Designing a minibinder against CutA

Our target is the divalent-cation tolerance protein CutA from the Alteromonas/Salinimonas group.

Target sequence: MTIKLILCTVPNEDVANDIAYALLQNKLAACVNIIKGIRSVYEWQGKIETDTECQLIIKTNTQKVLQAYEKVSKLHPYDVPEWLELNAEASHAYGHWLQATLQ

Starting binder sequence: GITLEEFEAMLRELLEKYRDDPEEFRELLRLARKGNAEAMREIAEYFGITDPEDRRDLYQAFYQNPELVERIAEEAQ

In silico complex, binder last:
């Protein structure tokens, strides 16, 4: 069963919690994993920058992903937040649970 | 959203609040600009910002206006 797996980084755990709770409360995601303390290394204006961030893994489906994106956009402080959509093959039991949860 | 004018007024109110603690003010703004959750929480609580979209607007103001934040931090003397 194909589901949507979203990678989205956020600046801290409070933003992570705001997003995760909003998605679950609106049935836009069945589960959100929050991985704290990730180290992000990137180039900005000619310099290598390092920040501590949180990684969200958002589990949703094709029917909800656009609305999930719209909700996250209202809560995410970055101008261009990371939003990477992956198709994932879930086990039958997990995929069934996810679809039932998102009804 | 928070306009640049509103954000500058908020930073200047914080500057006045910390007028006797200039190093604490500079550190608060430095941490907030880096996305430190505790610093952002302290600022949000001072202004009574409890709604997640309003908190998002506060975070965004810090990320979009690094030069203003630095200038106001340096005014703490």
């Amino acid at each position: 069963m194909t589901i949507k797996l979203i990678l989205c980084t956020v600046p801290n755990e409070d933003v992570a919690n705001d997003i995760a709770y909003a998605l679950l409360q609106n049935k836009l995601a069945a589960c959100v994993n929050i991985i704290k303390g990730i180290r992000s290394v990137y180039e900005w204006q000619g310099k290598i920058e390092t920040d501590t961030e949180c990684q969200l893994i958002i589990k949703t489906n094709t029917q909800k992903v656009l609305q999930a994106y719209e909700k996250v956009s209202k809560l995410h402080p970055y101008d261009v937040p990371e939003w990477l959509e992956l198709n994932a093959e879930a086990s039958h039991a997990y995929g069934h649970w996810l679809q039932a949860t998102l009804q | 959203g928070i306009t640049l004018e509103e954000f500058e007024a908020m930073l200047r109110e914080l500057l006045e609040k910390y007028r006797d603690d200039p190093e604490e003010f500079r550190e608060l703004l430095r941490l907030a600009r880096k996305g430190n959750a505790e610093a952002m929480r302290e600022i949000a609580e001072y202004f009574g910002i409890t709604d997640p979209e309003d908190r998002r607007d506060l975070y965004q103001a810090f990320y979009q206006n690094p030069e203003l934040v630095e200038r106001i931090a340096e005014e703490a003397q």

All the structures and outcomes here are model predictions, untested by experiment.

We begin with R55E, in helix 4 of the binder, which scores far below the starting design. R55 forms a salt bridge with target D18, and with glutamate there the binder has no reliable placement. The likely reason is that an attraction has become a repulsion between two acids.

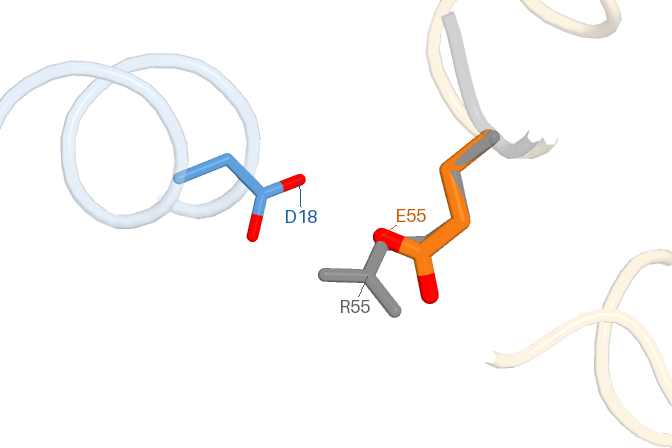
R55E overlaid on the starting pose near target D18, with the old side chain gray, the new one orange and target residues blue. Here and below, any dashes link polar atoms that lie close in one sampled model; a bond that most other predictions lack is treated as absent in the text.

Next, G35Y+A37K+R55Y+R56S is expected to hurt relative to the parent, our best design so far. In the parent, G35 and A37 meet target N12, R55 pairs with target D18, and R56 hydrogen-bonds to the backbone of target S73 and H76. The variant's pose is uncertain. Losing both arginines may be costly, but we cannot single out a substitution.

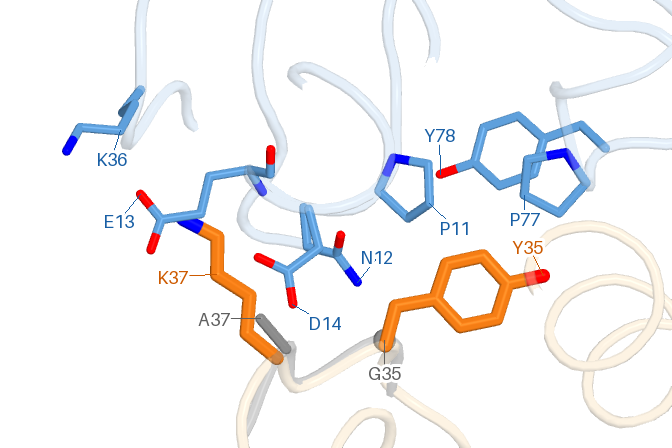
A37K and G35Y overlaid on the parent's pose, with target P11, N12, E13, D14, K36, P77 and Y78.

R56F on its own scores far below the parent. Besides making its hydrogen bonds, this helix 4 arginine lies against target K74 through P77, where a helix gives way to a loop. Phenylalanine leaves the docking unresolved, perhaps because its rigid ring demands space while donating no hydrogen bonds.

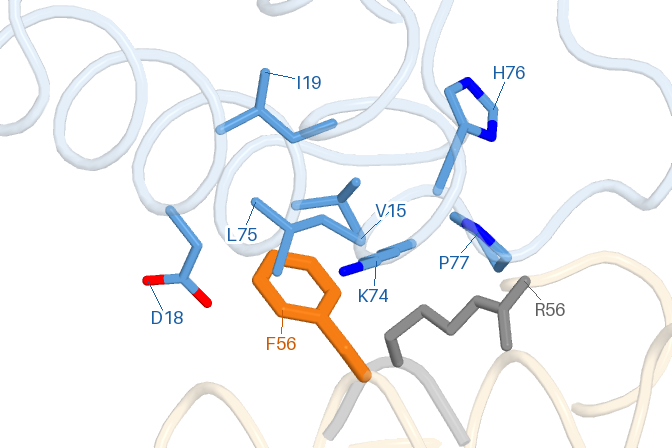
R56F with target V15, D18, I19 and K74 through P77.

With A37R+R41K+Y59R+Q60R, the design scores far below the parent. The original R41, in helix 3, pairs with target D14, and Y59, in helix 4, rests on target V15 and P77. No dependable pose emerges for the variant. A charge may suit that nonpolar patch poorly, though any of the substitutions could contribute.

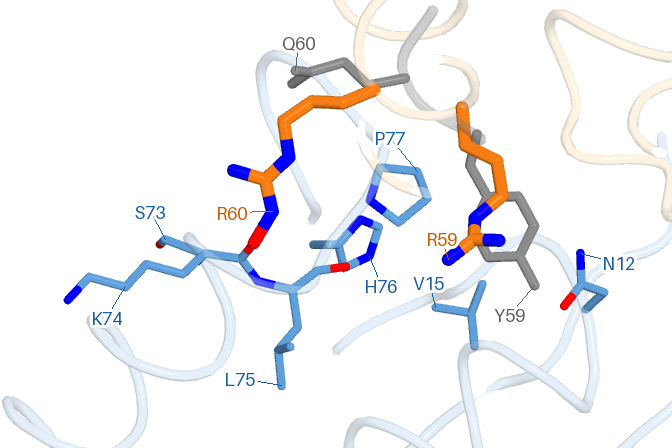
Q60R and Y59R with target N12, V15 and S73 through P77.

A37E+D54E+Q60K+E74R is expected to hurt badly. Of these binder positions, only A37 has a firm contact, against target N12, while Q60 grazes target P77 and D79. A glutamate at 37 might be repelled by target E13 and D14, but without a trustworthy pose that remains a guess.

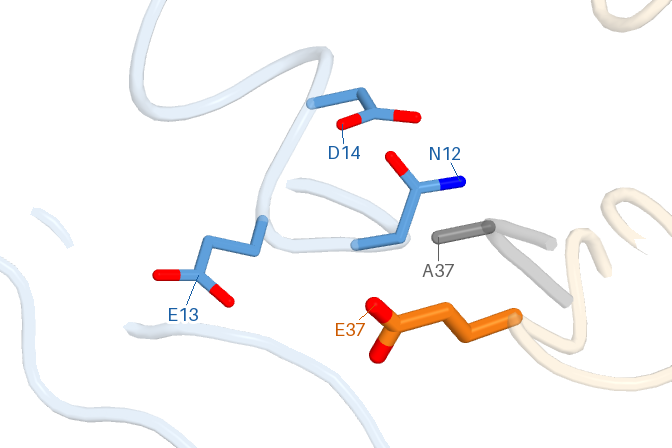
A37E with target N12, E13 and D14.

Now take G35L, in the binder loop before helix 3. It scores far above the parent. Leucine keeps glycine's backbone hydrogen bond to target N12 and adds packing against target P11, while binder Y63 gives up its contacts with target P11 and P77. Covering the proline ring with a nonpolar side chain plausibly explains the gain. This becomes our parent.

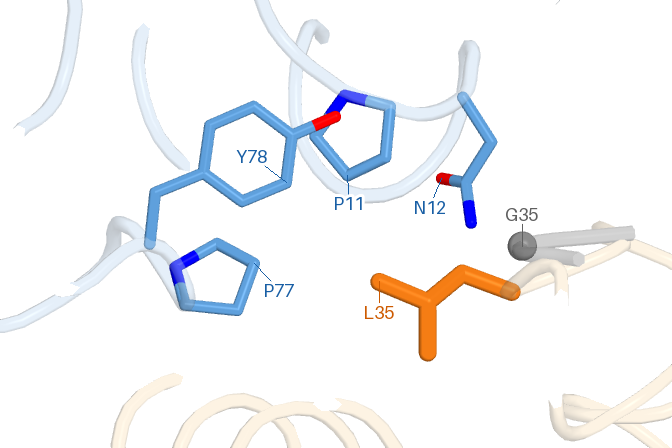
G35L with target P11, N12, P77 and Y78.

N36A+Q64R is expected to help, and we carry both forward. Binder loop position 36 only brushes target N12, before and after. In helix 4, glutamine's hydrogen bond to target D79 becomes an arginine salt bridge. That charge pairing is an appealing explanation, although neither substitution is tried alone.

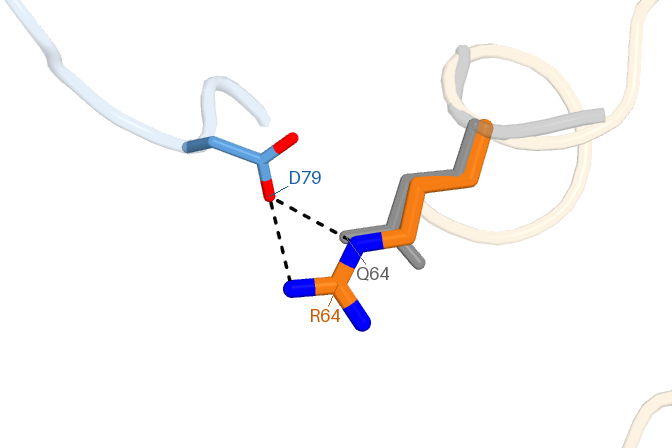
Q64R with target D79.

T3S+R56A+Q60K+Y63H scores above the parent and replaces it. Alanine at 56 gives up arginine's hydrogen bonds and touches just target L75. Where Q60 was by now bonding to the backbone of target P77, K60 lies against that proline and bonds to the backbone of target S73 and K74. The ring at 63 shifts from target Y78 and D79 to P77 and Y78, and position 3 stays off the interface. Lysine may be taking over the job of R56, which would explain why the arginine is dispensable here.

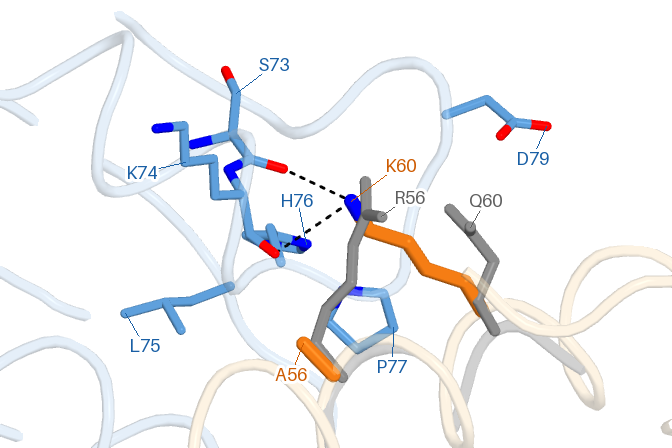
R56A and Q60K with target S73 through P77 and D79.

A44F, in helix 3, is expected to help, so it joins the parent. Neither residue makes a lasting contact with the target, although binder K60 trades a backbone hydrogen bond from target K74 to H76. The contacts do not really explain this gain, which may be indirect.

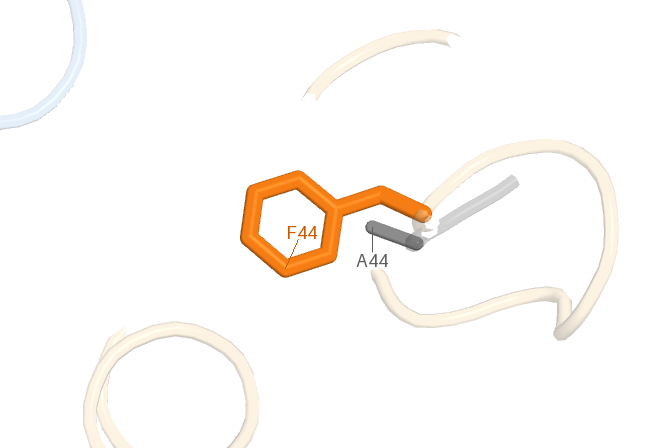
A44F, with no target residue near enough to draw.

The variant E5A+A56R+K60Q+H63E scores far below the parent. R56 regains its bonds to the backbone of target S73 and H76, but Q60 only skims the target loop, and E63 keeps target Y78 while losing P77. Position 5 has no steady contact either way. Apparently R56 cannot make up for the other changes, and an acid near target D79 may add to the cost.

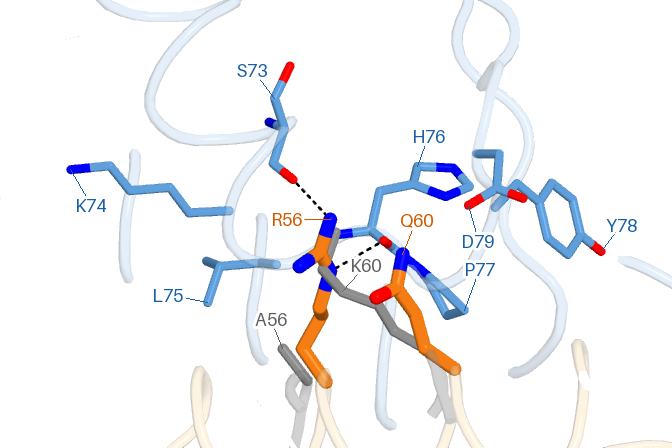
A56R and K60Q with target S73 through D79.

What about A37N+R55N? The pair is expected to hurt. N37 keeps alanine's contact with target N12, adds D14, and hydrogen-bonds to the backbone of target E13 and D14. However, N55 reduces the salt bridge with target D18 to a hydrogen bond, and binder R41 loses a bridge that the current parent makes to target E13. The lost charge pairs seem to outweigh the new bonds.

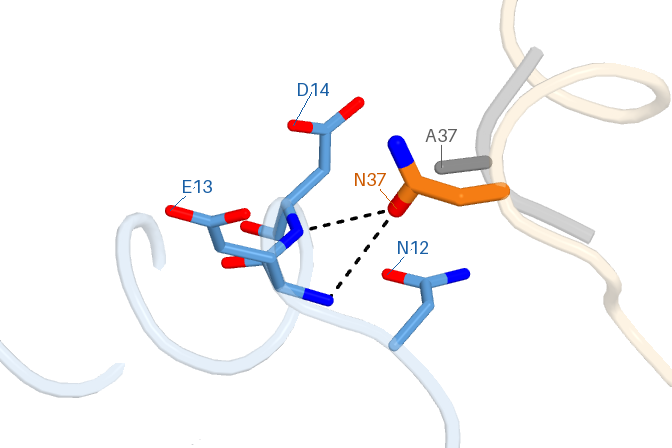
A37N with target N12, E13 and D14.

E53M+R55Y+H63N+R64N scores far below the parent. M53 settles against target K74 and L75, which glutamate hardly reached. But Y55 only grazes target D18, N63 loses target P77, and N64 holds target D79 by a hydrogen bond in place of a salt bridge. Binder R41 also loses its bridge to target E13. Extra packing is probably a poor trade for these ionic contacts.

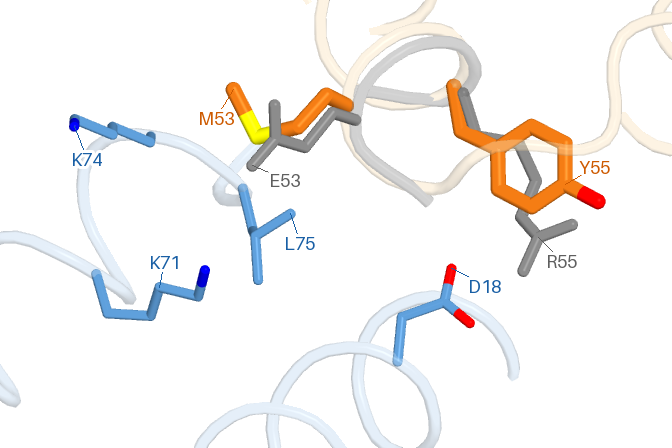
E53M and R55Y with target D18, K71, K74 and L75.

Together, A36E+R41L+P52L+E53F are expected to hurt. In helix 4, L52 adds target L75 to its contact with D18, and F53 lies on target K74 and L75. Position 36 stays marginal. Meanwhile, L41 abandons the bridges to target E13 and D14, and the unchanged R55 loses its bridge to target D18. Again, nonpolar contact does not appear to replace charge pairing.

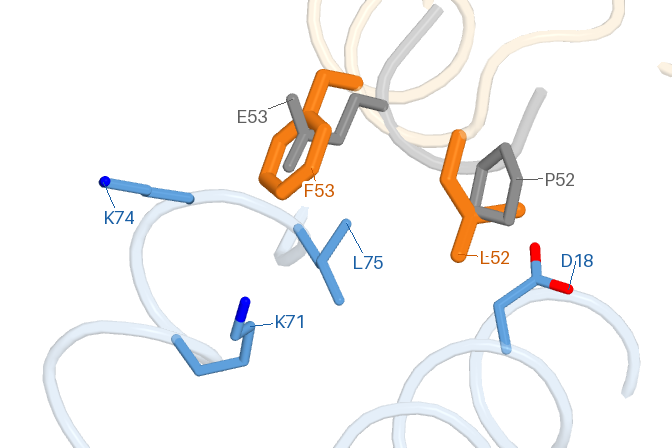
E53F and P52L with target D18, K71, K74 and L75.

A32G, in helix 2, scores about level with the parent, so we keep alanine. Neither residue engages the target steadily. Binder R41 loses its packing against target D14 but retains its salt bridges, which may be why little changes.

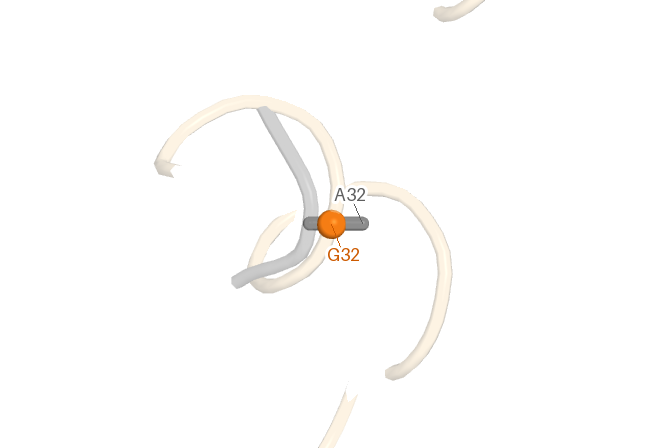
A32G, with no target residue close enough to show.

For R41E+P52E+R55K+A56K, the prediction is that the substitutions hurt greatly. In the parent, R41 pairs with target E13 and D14, P52 and R55 meet target D18, and A56 touches target L75. The variant cannot be placed with confidence. Pointing two new glutamates at an acidic helix is a plausible cause.

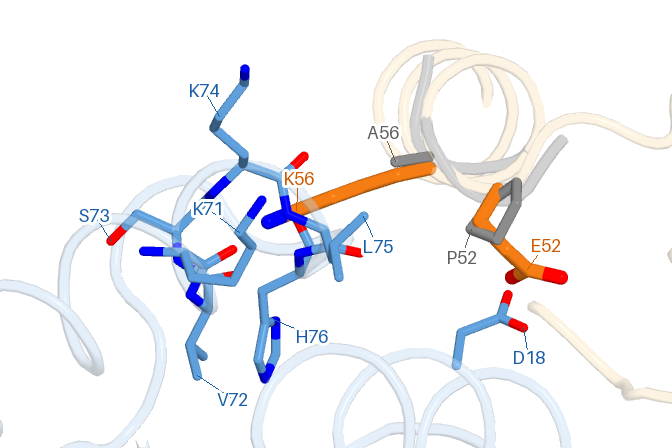
A56K and P52E overlaid on the parent's pose, with target D18 and K71 through H76.

R41K+R55K+A56R+K60R scores far below the parent. K55 preserves the bridge to target D18, R60 preserves lysine's backbone bonds, and R56 adds one to target K74. Binder K34 even gains a bridge to target D51. Yet K41 loses hold of target E13 and D14, and binder L35 and H63 both come off target P77. Those losses may dominate, suggesting that reach and shape matter as well as charge.

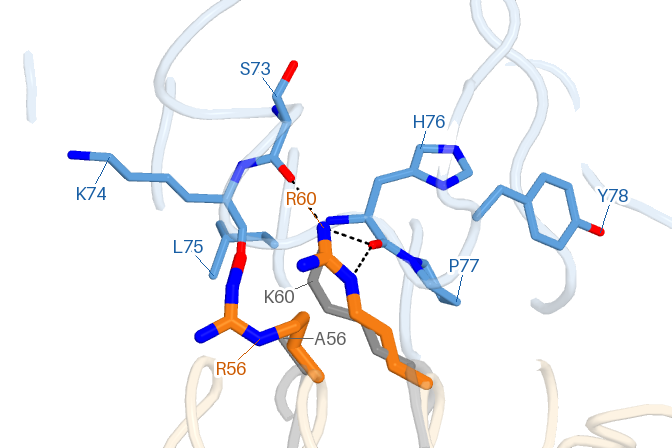
K60R and A56R with target S73 through Y78.

The best design is therefore T3S+G35L+N36A+A44F+R56A+Q60K+Y63H+Q64R, which scores far above the start and has a confidently predicted interface.

Final binder sequence: GISLEEFEAMLRELLEKYRDDPEEFRELLRLARKLAAEAMREIFEYFGITDPEDRADLYKAFHRNPELVERIAEEAQ

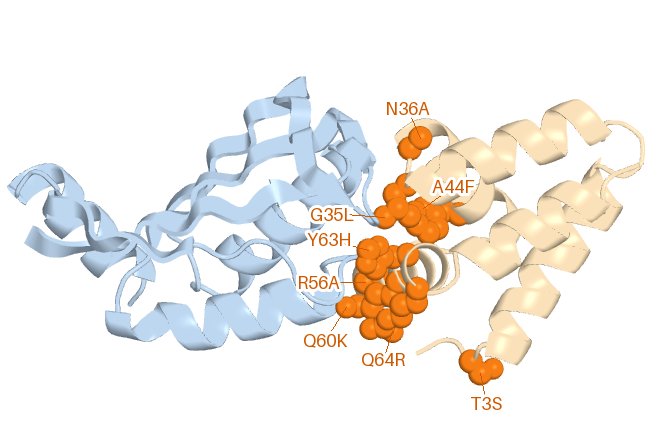
The final complex, with the target pale blue, the binder pale orange and side chains that differ from the start as orange spheres.

So what does CutA want from a binder? The predictions favor arginines facing its acids: binder R41 at target E13 and D14, R55 at target D18, and R64 at target D79. They also favor covering its prolines. Leucine at binder 35, the clearest single gain, lies on target P11 and P77 and keeps a backbone bond to target N12. Beside it, the ring of binder Y59 covers target V15 and P77, and binder H63 meets target P77 and Y78.

The target backbone at S73 and H76 appears to want a hydrogen-bond donor, best supplied here by binder K60 with a small alanine at 56, though these arrive as part of a group. The favored binder also keeps compact A37 and P52 at the interface, and F44 away from it. The predictions argue against acids facing the target's acidic helix, phenylalanine at binder 56, and giving up salt bridges for extra packing or neutral hydrogen bonds.